Antibody variants against a RelE/ParE family toxin

The target is a type II toxin-antitoxin system RelE/ParE family toxin from Bacteroidota: MSKFALEEIDSIRGKQIFSKLIMDGICLFDEFASKLEEQYKSELDAIGYYMEAVANLQSLPDTKFRELKGGKGDVKEYEFKSRHLRVYVMQQKGGKIIVIGGYKNNQSKDILSFRSIKKQFLDSFKDIKS

The starting antibody Fv, numbered sequentially along each chain: VH: QVQLVQSGAEVKKPGSSVKVSCKASGGTFRSYSIHWVRQAPGQGLEWMGGIAPNSGKTDYNQRFKGRVTITADESTSTAYMELSSLRSEDTAVYYCARIDFSPVDDETQDYWGQGTLVTVSS VL: DIVMTQTPLSLSVTPGQPASISCRSSQSLYSMLGLQLLHWYLQKPGQSPQLLIYFASDRASGVPDRFSGSGSGTDFTLKISRVEAEDVGVYYCMQNRQNPATFGQGTKLEIK

Predicted structure:
């Protein structure tokens, strides 16, 4: 059973707080970012700019930020988008939780992984009650 | 190449409404937000609001308090700004603009319409 | 709202000489990635505004090297190393760090 933690992104935010998910001591998003090829680093910067816009309650086009369809449960799912990159986040009261990043051409598998991790995270709260 | 062509000048009476159109050609209309900026005679620039055309999501400057309605029609690649309850101080040139800043090389967008003069007089 | 204050409001320059325009914001324009959400526009007489500089220091496409931007946080500067006749117009700084986006009052540049 995986153990989860959240690391808040320490930048000043408008109305919403962004956090990174840590699973078994590993931030999967940071791991993705550290392995990213040089040619894509500016696209990750663009996604960070979009995250800050959302944190300040600014509207973005669906080409940059959209809600995912076909998810189950009450916790909304979103993606941030650049030409080649996707970053998957889930709704948190007062903000959003960044779960994983990936490349556009692997999106179907990445969405499945994202949803699996989301389910495990939400189930970890049920262990406390049972 | 992206071009934004706006509807022609209008003369309006106080209390009426105006609807300015902004037709985009070239590039992908649904991919970028359209913003509206006005400029009163001899004055600076004032942001009024914007729309993300594909989703229809809008942002408004609260200074206009519901007098502004921004819409978009993807099928005609046209955005609209309607300003209601017009006053003499609403006399201005109204610009539409497609503005998108990016740290990615060559992805920053800055395209402006030619402006639409709206004159409000009794 | 974030207030943008430009100085000077008017500038008269002999062709070939440098020009400098200051913009100060009432709040930091710093983003989480260190981007400065401050941009510079030029509105030439009878024209729509056009982007010169974005993220404080990046030149927009087609903008000559004589234009440069600098600054951080709340204090920003646009410099023209060698003013030409085509540079006449009104210069605006603009922030999009938070809604509503706001512009400075403008700086009118004239040729002596």
């Amino acid at each position: 059973m995986s153990k989860f933690a959240l690391e808040e992104i320490d930048s000043i935010r408008g109305k919403q707080i962004f956090s990174k998910l840590i699973m078994d001591g590993i931030c999967l998003f940071d791991e993705f970012a550290s392995k990213l090829e040089e040619q894509y680093k500016s696209e990750l910067d663009a996604i960070g700019y979009y995250m800050e816009a959302v944190a300040n309650l600014q509207s973005l086009p669906d080409t940059k930020f959209r809600e995912l369809k076909g998810g189950k449960g009450d916790v909304k799912e979103y993606e941030f988008k650049s030409r080649h990159l996707r970053v998957y986040v889930m709704q948190q009261k007062g903000g959003k939780i960044i779960v994983i990043g990936g490349y556009k051409n692997n999106q179907s598998k990445d969405i499945l992984s994202f949803r699996s991790i989301k389910k495990q995270f939400l189930d970890s709260f049920k262990d406390i009650k049972s | 190449q992206v071009q934004l062509v706006q509807s022609g000048a209008e003369v309006k009476k106080p209390g009426s409404s105006v609807k300015v159109s902004c037709k985009a050609s070239g590039g992908t209309f649904r991919s970028y937000s359209i913003h509206w900026v006005r400029q009163a005679p001899g004055q600076g620039l004032e942001w009024m609001g914007g729309i993300a055309p594909n989703s229809g999501k809008t942002d408004y400057n609260q200074r206009f308090k519901g007098r502004v309605t921004i819409t978009a029609d993807e099928s005609t690649s046209t955005a609209y700004m309607e300003l209601s309850s017009l006053r003499s101080e609403d006399t201005a040139v109204y610009y539409c603009a497609r503005i998108d800043f990016s740290p990615v090389d060559d992805e920053t967008q800055d395209y402006w319409g030619q402006g639409t003069l709206v004159t409000v007089s009794s | 709202d974030i207030v943008m204050t430009q100085t000077p409001l008017s500038l008269s320059v002999t062709p070939g000489q440098p020009a400098s325009i200051s913009c100060r914001s009432s709040q930091s324009l710093y983003s989480m990635l260190g981007l400065q959400l401050l941009h510079w526009y030029l509105q030439k007489p009878g024209q729509s505004p056009q982007l010169l500089i974005y993220f404080a220091s990046d030149r927009a496409s087609g903008v000559p090297d004589r234009f440069s931007g600098s600054g951080s946080g709340t204090d920003f500067t646009l410099k023209i190393s060698r003013v030409e006749a085509e540079d006449v117009g009104v210069y605006y700084c603009m922030q999009n760090r938070q809604n509503p986006a706001t512009f400075g009052q403008g700086t009118k540049l004239e040729i002596k």

Nothing here rests on measurement; every structure and every outcome is a computed prediction.

1. Q: Which direction does affinity for the target move with light-chain L33S?
A: Sharply upward, in the prediction, and this variant becomes the baseline. The leucine in CDR-L1 rests against target D45 and G48, whereas serine only grazes those residues and Y49. Light-chain N99 also loses its contact with target Q58. A gain despite reduced contact suggests that leucine crowds this helix, or that a small polar group better suits the acidic D45.

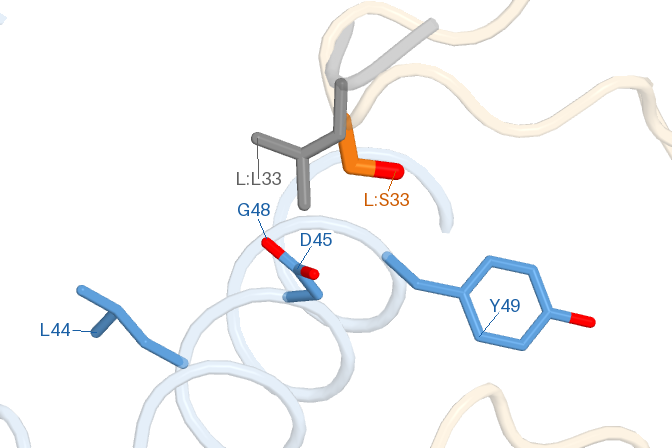
Light-chain L33S beside target L44, D45, G48 and Y49, with the old side chain gray, the new one orange and target residues blue. Only one of the repeated predictions is pictured each time, with dashes for its possible hydrogen bonds; a bond that most other predictions lack is treated as absent in the text.

2. Q: How does light-chain A101F compare with the baseline?
A: It is predicted to outperform the baseline and is carried forward. Alanine in this CDR-L3 position has no lasting contact with the target, while phenylalanine just reaches target Q58. Light-chain N99 gains a hydrogen bond to Q58, and heavy-chain N54 loses one to target D62. The ring may help indirectly, by settling its loop against Q58.

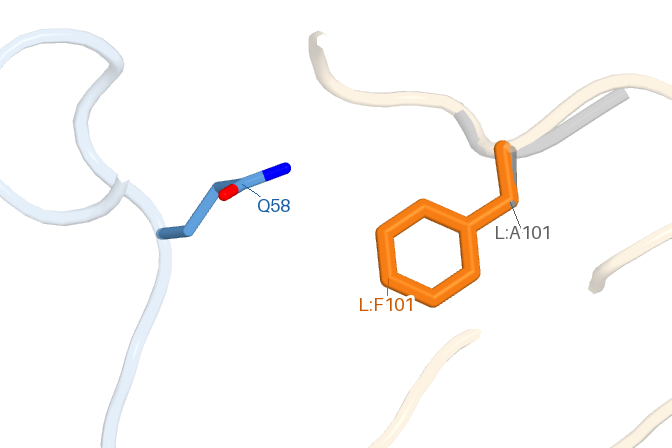
Light-chain A101F with target Q58.

3. Q: Say we put light-chain S31Y into the binder. Gain, loss, or no real change in binding?
A: A large predicted loss, so serine stays. This CDR-L1 residue lightly touches target E52, and with tyrosine the complex cannot be modelled reliably. A bulky ring may be hard to accommodate beside the target helix.

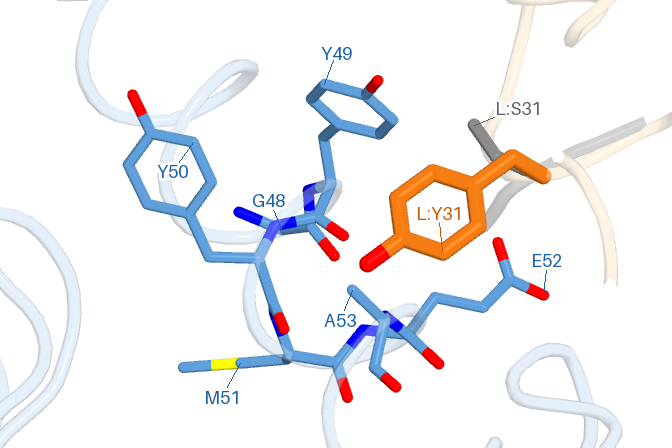
Light-chain S31Y laid onto the baseline's pose, with target residues G48 through A53.

4. Q: Which way does affinity move with light-chain M32W?
A: Downward, by prediction, and the edit is dropped. Methionine in CDR-L1 lies against target S11, I12 and G48 and makes a backbone hydrogen bond to E52. Tryptophan keeps these and adds target I9, F29 and M51, but the binder shifts. The heavy chain gains contacts with target P61 and trades one hydrogen bond to the S59 backbone for another, while losing its bond to T63 and its packing against D62. The larger side chain seems to win local contact at the expense of the fit elsewhere.

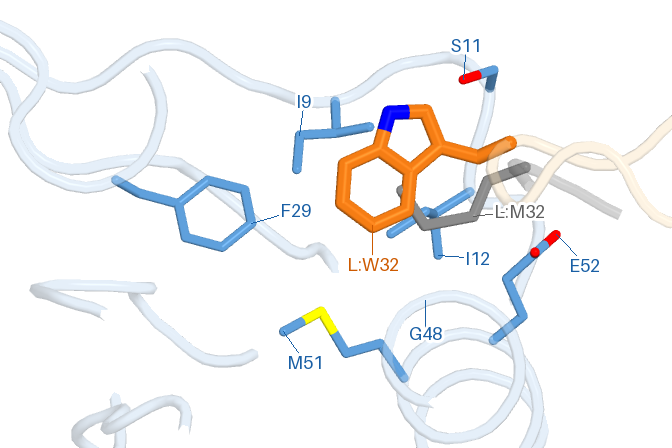
Light-chain M32W among target I9, S11, I12, F29, G48, M51 and E52.

5. Q: How does heavy-chain N54H measure up to the baseline?
A: It probably matches the baseline, which stays unchanged. Asparagine and histidine both sit against target D62 from CDR-H2, so these polar side chains appear to do a similar job. A new salt bridge between heavy-chain R30 and target D62 brings no clear net benefit.

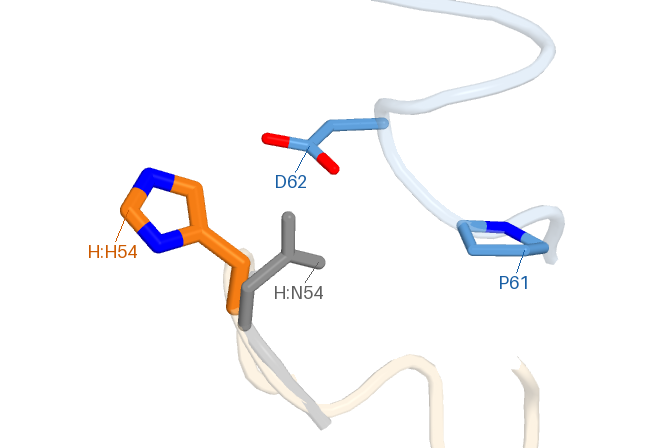
Heavy-chain N54H beside target P61 and D62.

6. Q: Suppose the binder carries heavy-chain D100Q + light-chain N99D. Gain, loss, or no real change?
A: A large computed loss, and neither edit is kept. In the baseline, heavy-chain D100 in CDR-H3 forms a salt bridge with target K64, while light-chain N99 in CDR-L3 touches and hydrogen-bonds to target Q58. The variant has no dependable placement on the target. Removing the charge that faces K64 could be responsible, as could replacing the amide beside Q58 with an acid, but their effects cannot be separated.

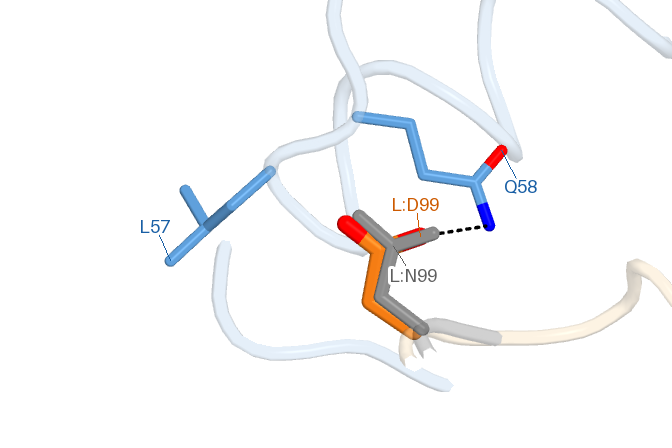
Light-chain N99D beside target L57 and Q58.

7. Q: In which direction does heavy-chain A52Y take affinity?
A: Steeply downward, as modelled, so alanine remains. Its methyl group in CDR-H2 brushes target L60 and P61, and the tyrosine variant yields no trustworthy arrangement of the complex. There is probably too little room for a large ring against this target loop.

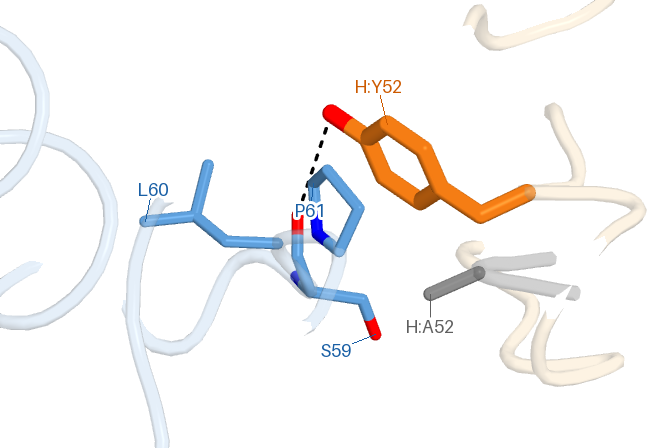
Heavy-chain A52Y with target S59, L60 and P61.

8. Q: How does the binder fare with heavy-chain S31D, relative to the baseline?
A: It is expected to underperform, and the edit is set aside. Both residues make a backbone hydrogen bond from CDR-H1 to target T63. Aspartate adds packing against T63, but light-chain N99 loses its hydrogen bond to target Q58. That loss may outweigh the added contact, although the link between the two sites is unclear.

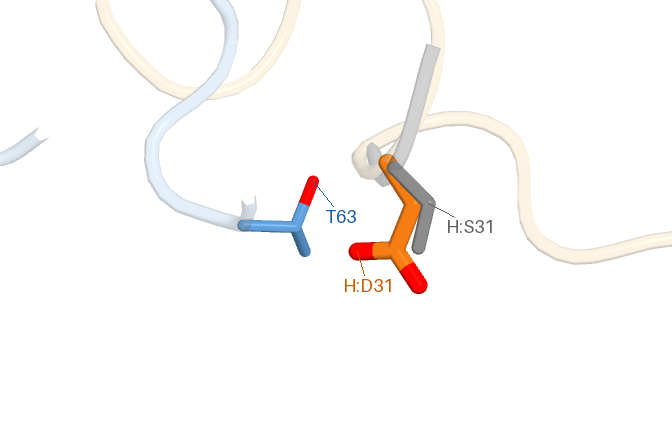
Heavy-chain S31D beside target T63.

9. Q: Say we introduce heavy-chain K57L. Is that a gain, a loss, or no real change?
A: A large loss in predicted binding, so lysine is retained. Either side chain only skims target S59 from CDR-H2. Nearby, heavy-chain D59 loses its packing and one hydrogen bond with target S59 and picks up target L57, while heavy-chain V104 leaves target S42. Heavy-chain R30 and N54 gain a salt bridge and a hydrogen bond, respectively, to target D62. Lysine's own contact does not explain the result, but its charge may help position heavy-chain D59.

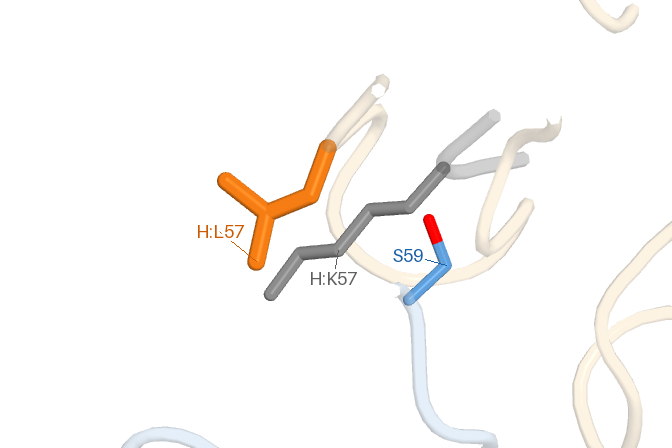
Heavy-chain K57L with target S59.

10. Q: Where does affinity go with heavy-chain S33F + N54D?
A: Upward, in the prediction, and both edits join the baseline. Serine in CDR-H1 only grazes target P61, whereas phenylalanine settles against target S59. In CDR-H2, aspartate keeps asparagine's contact with target D62, adds P61 and hydrogen-bonds to the D62 backbone, although this brings two negative charges close. Heavy-chain A52 also packs against P61. A closer fit along this loop plausibly outweighs the repulsion, but neither edit can be credited alone.

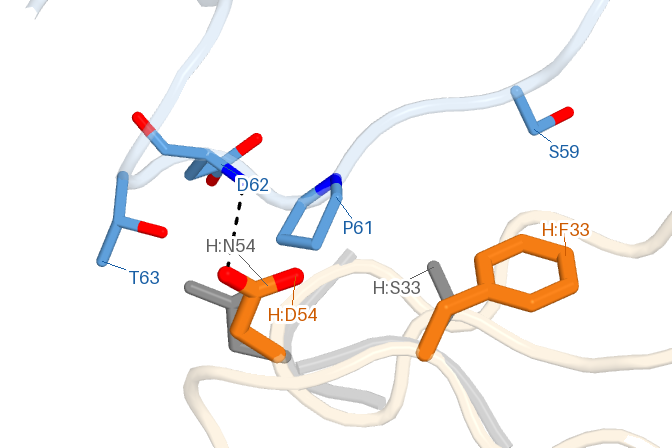
Heavy-chain S33F + N54D with target S59, P61, D62 and T63.

11. Q: How does light-chain R97K perform against the baseline?
A: It probably performs about equally, and arginine stays. From CDR-L3, arginine forms a salt bridge with target E52 and a hydrogen bond to the backbone of target R13, whose positive charge lies close by. Lysine keeps the salt bridge, loses both interactions with R13 and makes a backbone hydrogen bond to target N56. The shared charge pairing with E52 may be what matters most.

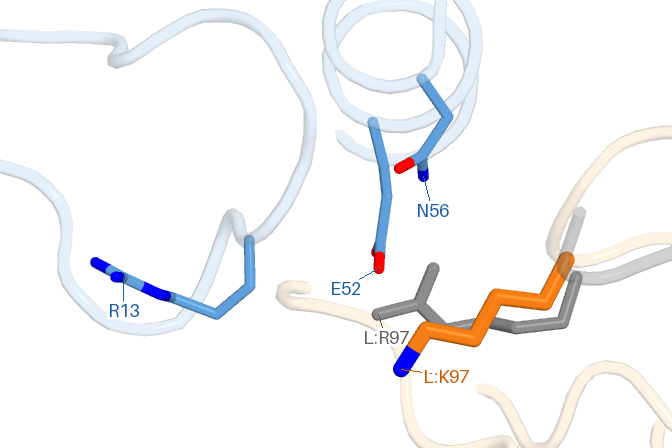
Light-chain R97K among target R13, E52 and N56.

12. Q: Suppose we build in heavy-chain F101W. Gain, loss, or no real change?
A: A large predicted loss, leaving the baseline as it is. Phenylalanine in CDR-H3 makes only glancing contact with target Y49, and with tryptophan the binder's position becomes uncertain. The larger ring may disturb its own loop or the light-chain residues gathered around Y49.

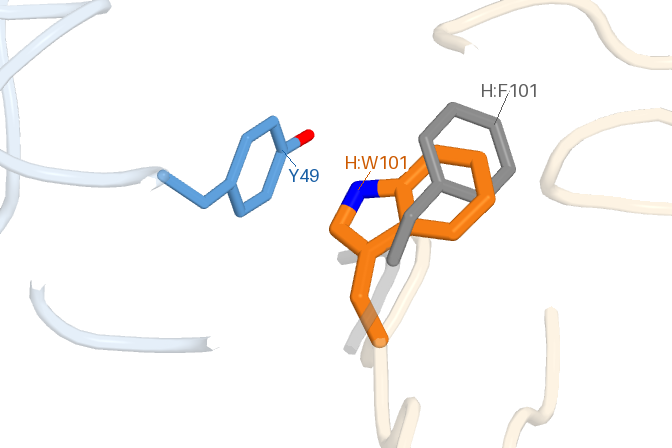
Heavy-chain F101W laid onto the baseline's pose, with target Y49.

13. Q: Which direction does affinity take with light-chain S31F?
A: Far downward, as computed, and the edit is not kept. Where serine in CDR-L1 just touches target E52, phenylalanine presses against G48, Y49 and E52, and light-chain L35 loses its contact with Y49. Taken with the tyrosine variant, this suggests that an aromatic ring here disrupts how the loop meets the helix.

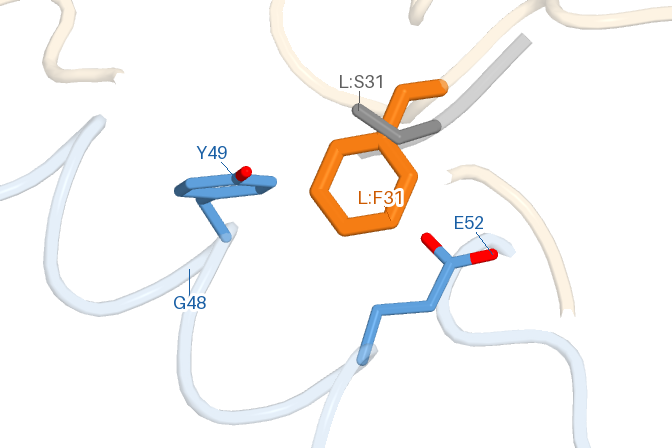
Light-chain S31F beside target G48, Y49 and E52.

14. Q: Say the binder receives heavy-chain P103A. Gain, loss, or no real change?
A: A large loss in modelled binding, so proline stays. It rests on target D45 and A46, while alanine holds no consistent contact, and neighbouring heavy-chain V104 loses target S42. Proline probably supplies both a packing surface and the rigidity that holds CDR-H3 against the helix.

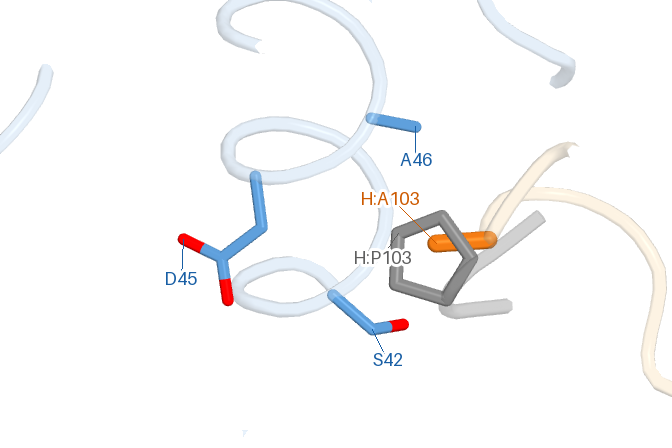
Heavy-chain P103A with target S42, D45 and A46.

The best design overall is variant 10, which combines light-chain L33S + A101F with heavy-chain S33F + N54D and is predicted to bind far better than the start: VH: QVQLVQSGAEVKKPGSSVKVSCKASGGTFRSYFIHWVRQAPGQGLEWMGGIAPDSGKTDYNQRFKGRVTITADESTSTAYMELSSLRSEDTAVYYCARIDFSPVDDETQDYWGQGTLVTVSS VL: DIVMTQTPLSLSVTPGQPASISCRSSQSLYSMSGLQLLHWYLQKPGQSPQLLIYFASDRASGVPDRFSGSGSGTDFTLKISRVEAEDVGVYYCMQNRQNPFTFGQGTKLEIK

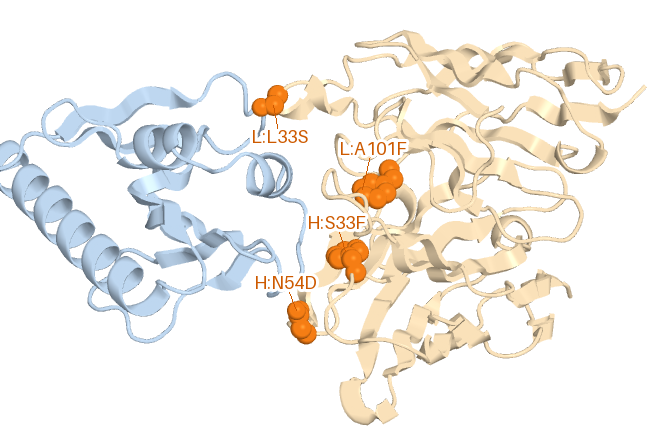
The whole final complex, with the target pale blue, the binder pale orange and side chains that differ from the start as orange spheres.

The predictions favor a binder that covers both the target's helical face and the loop that follows it. On the helix, heavy-chain P103 and V104 provide compact nonpolar packing against target S42, E43, D45 and A46. Target Y49 takes hydrophobic contacts from light-chain L35, L37 and F55 and a hydrogen bond from light-chain N96. Target E52 pairs with a positive residue, arginine or lysine, at light-chain 97. At light-chain 31 to 33, the favored pattern is a flexible methionine between two small serines.

Along the target loop, the favored design keeps hydrogen bonds from light-chain N99 to Q58, heavy-chain D59 to S59 and heavy-chain S31 to T63, plus the salt bridge from heavy-chain D100 to K64. Phenylalanine suits light-chain 101, and heavy-chain F33 and D54 are favored as a pair.

The predictions argue against aromatic rings at light-chain 31, tyrosine at heavy-chain 52, and tryptophan at light-chain 32 or heavy-chain 101. They also disfavor heavy-chain S31D, K57L and P103A. A residue that hardly touches this target may still have little room to grow, and added contact is worth judging by what happens across the rest of the interface.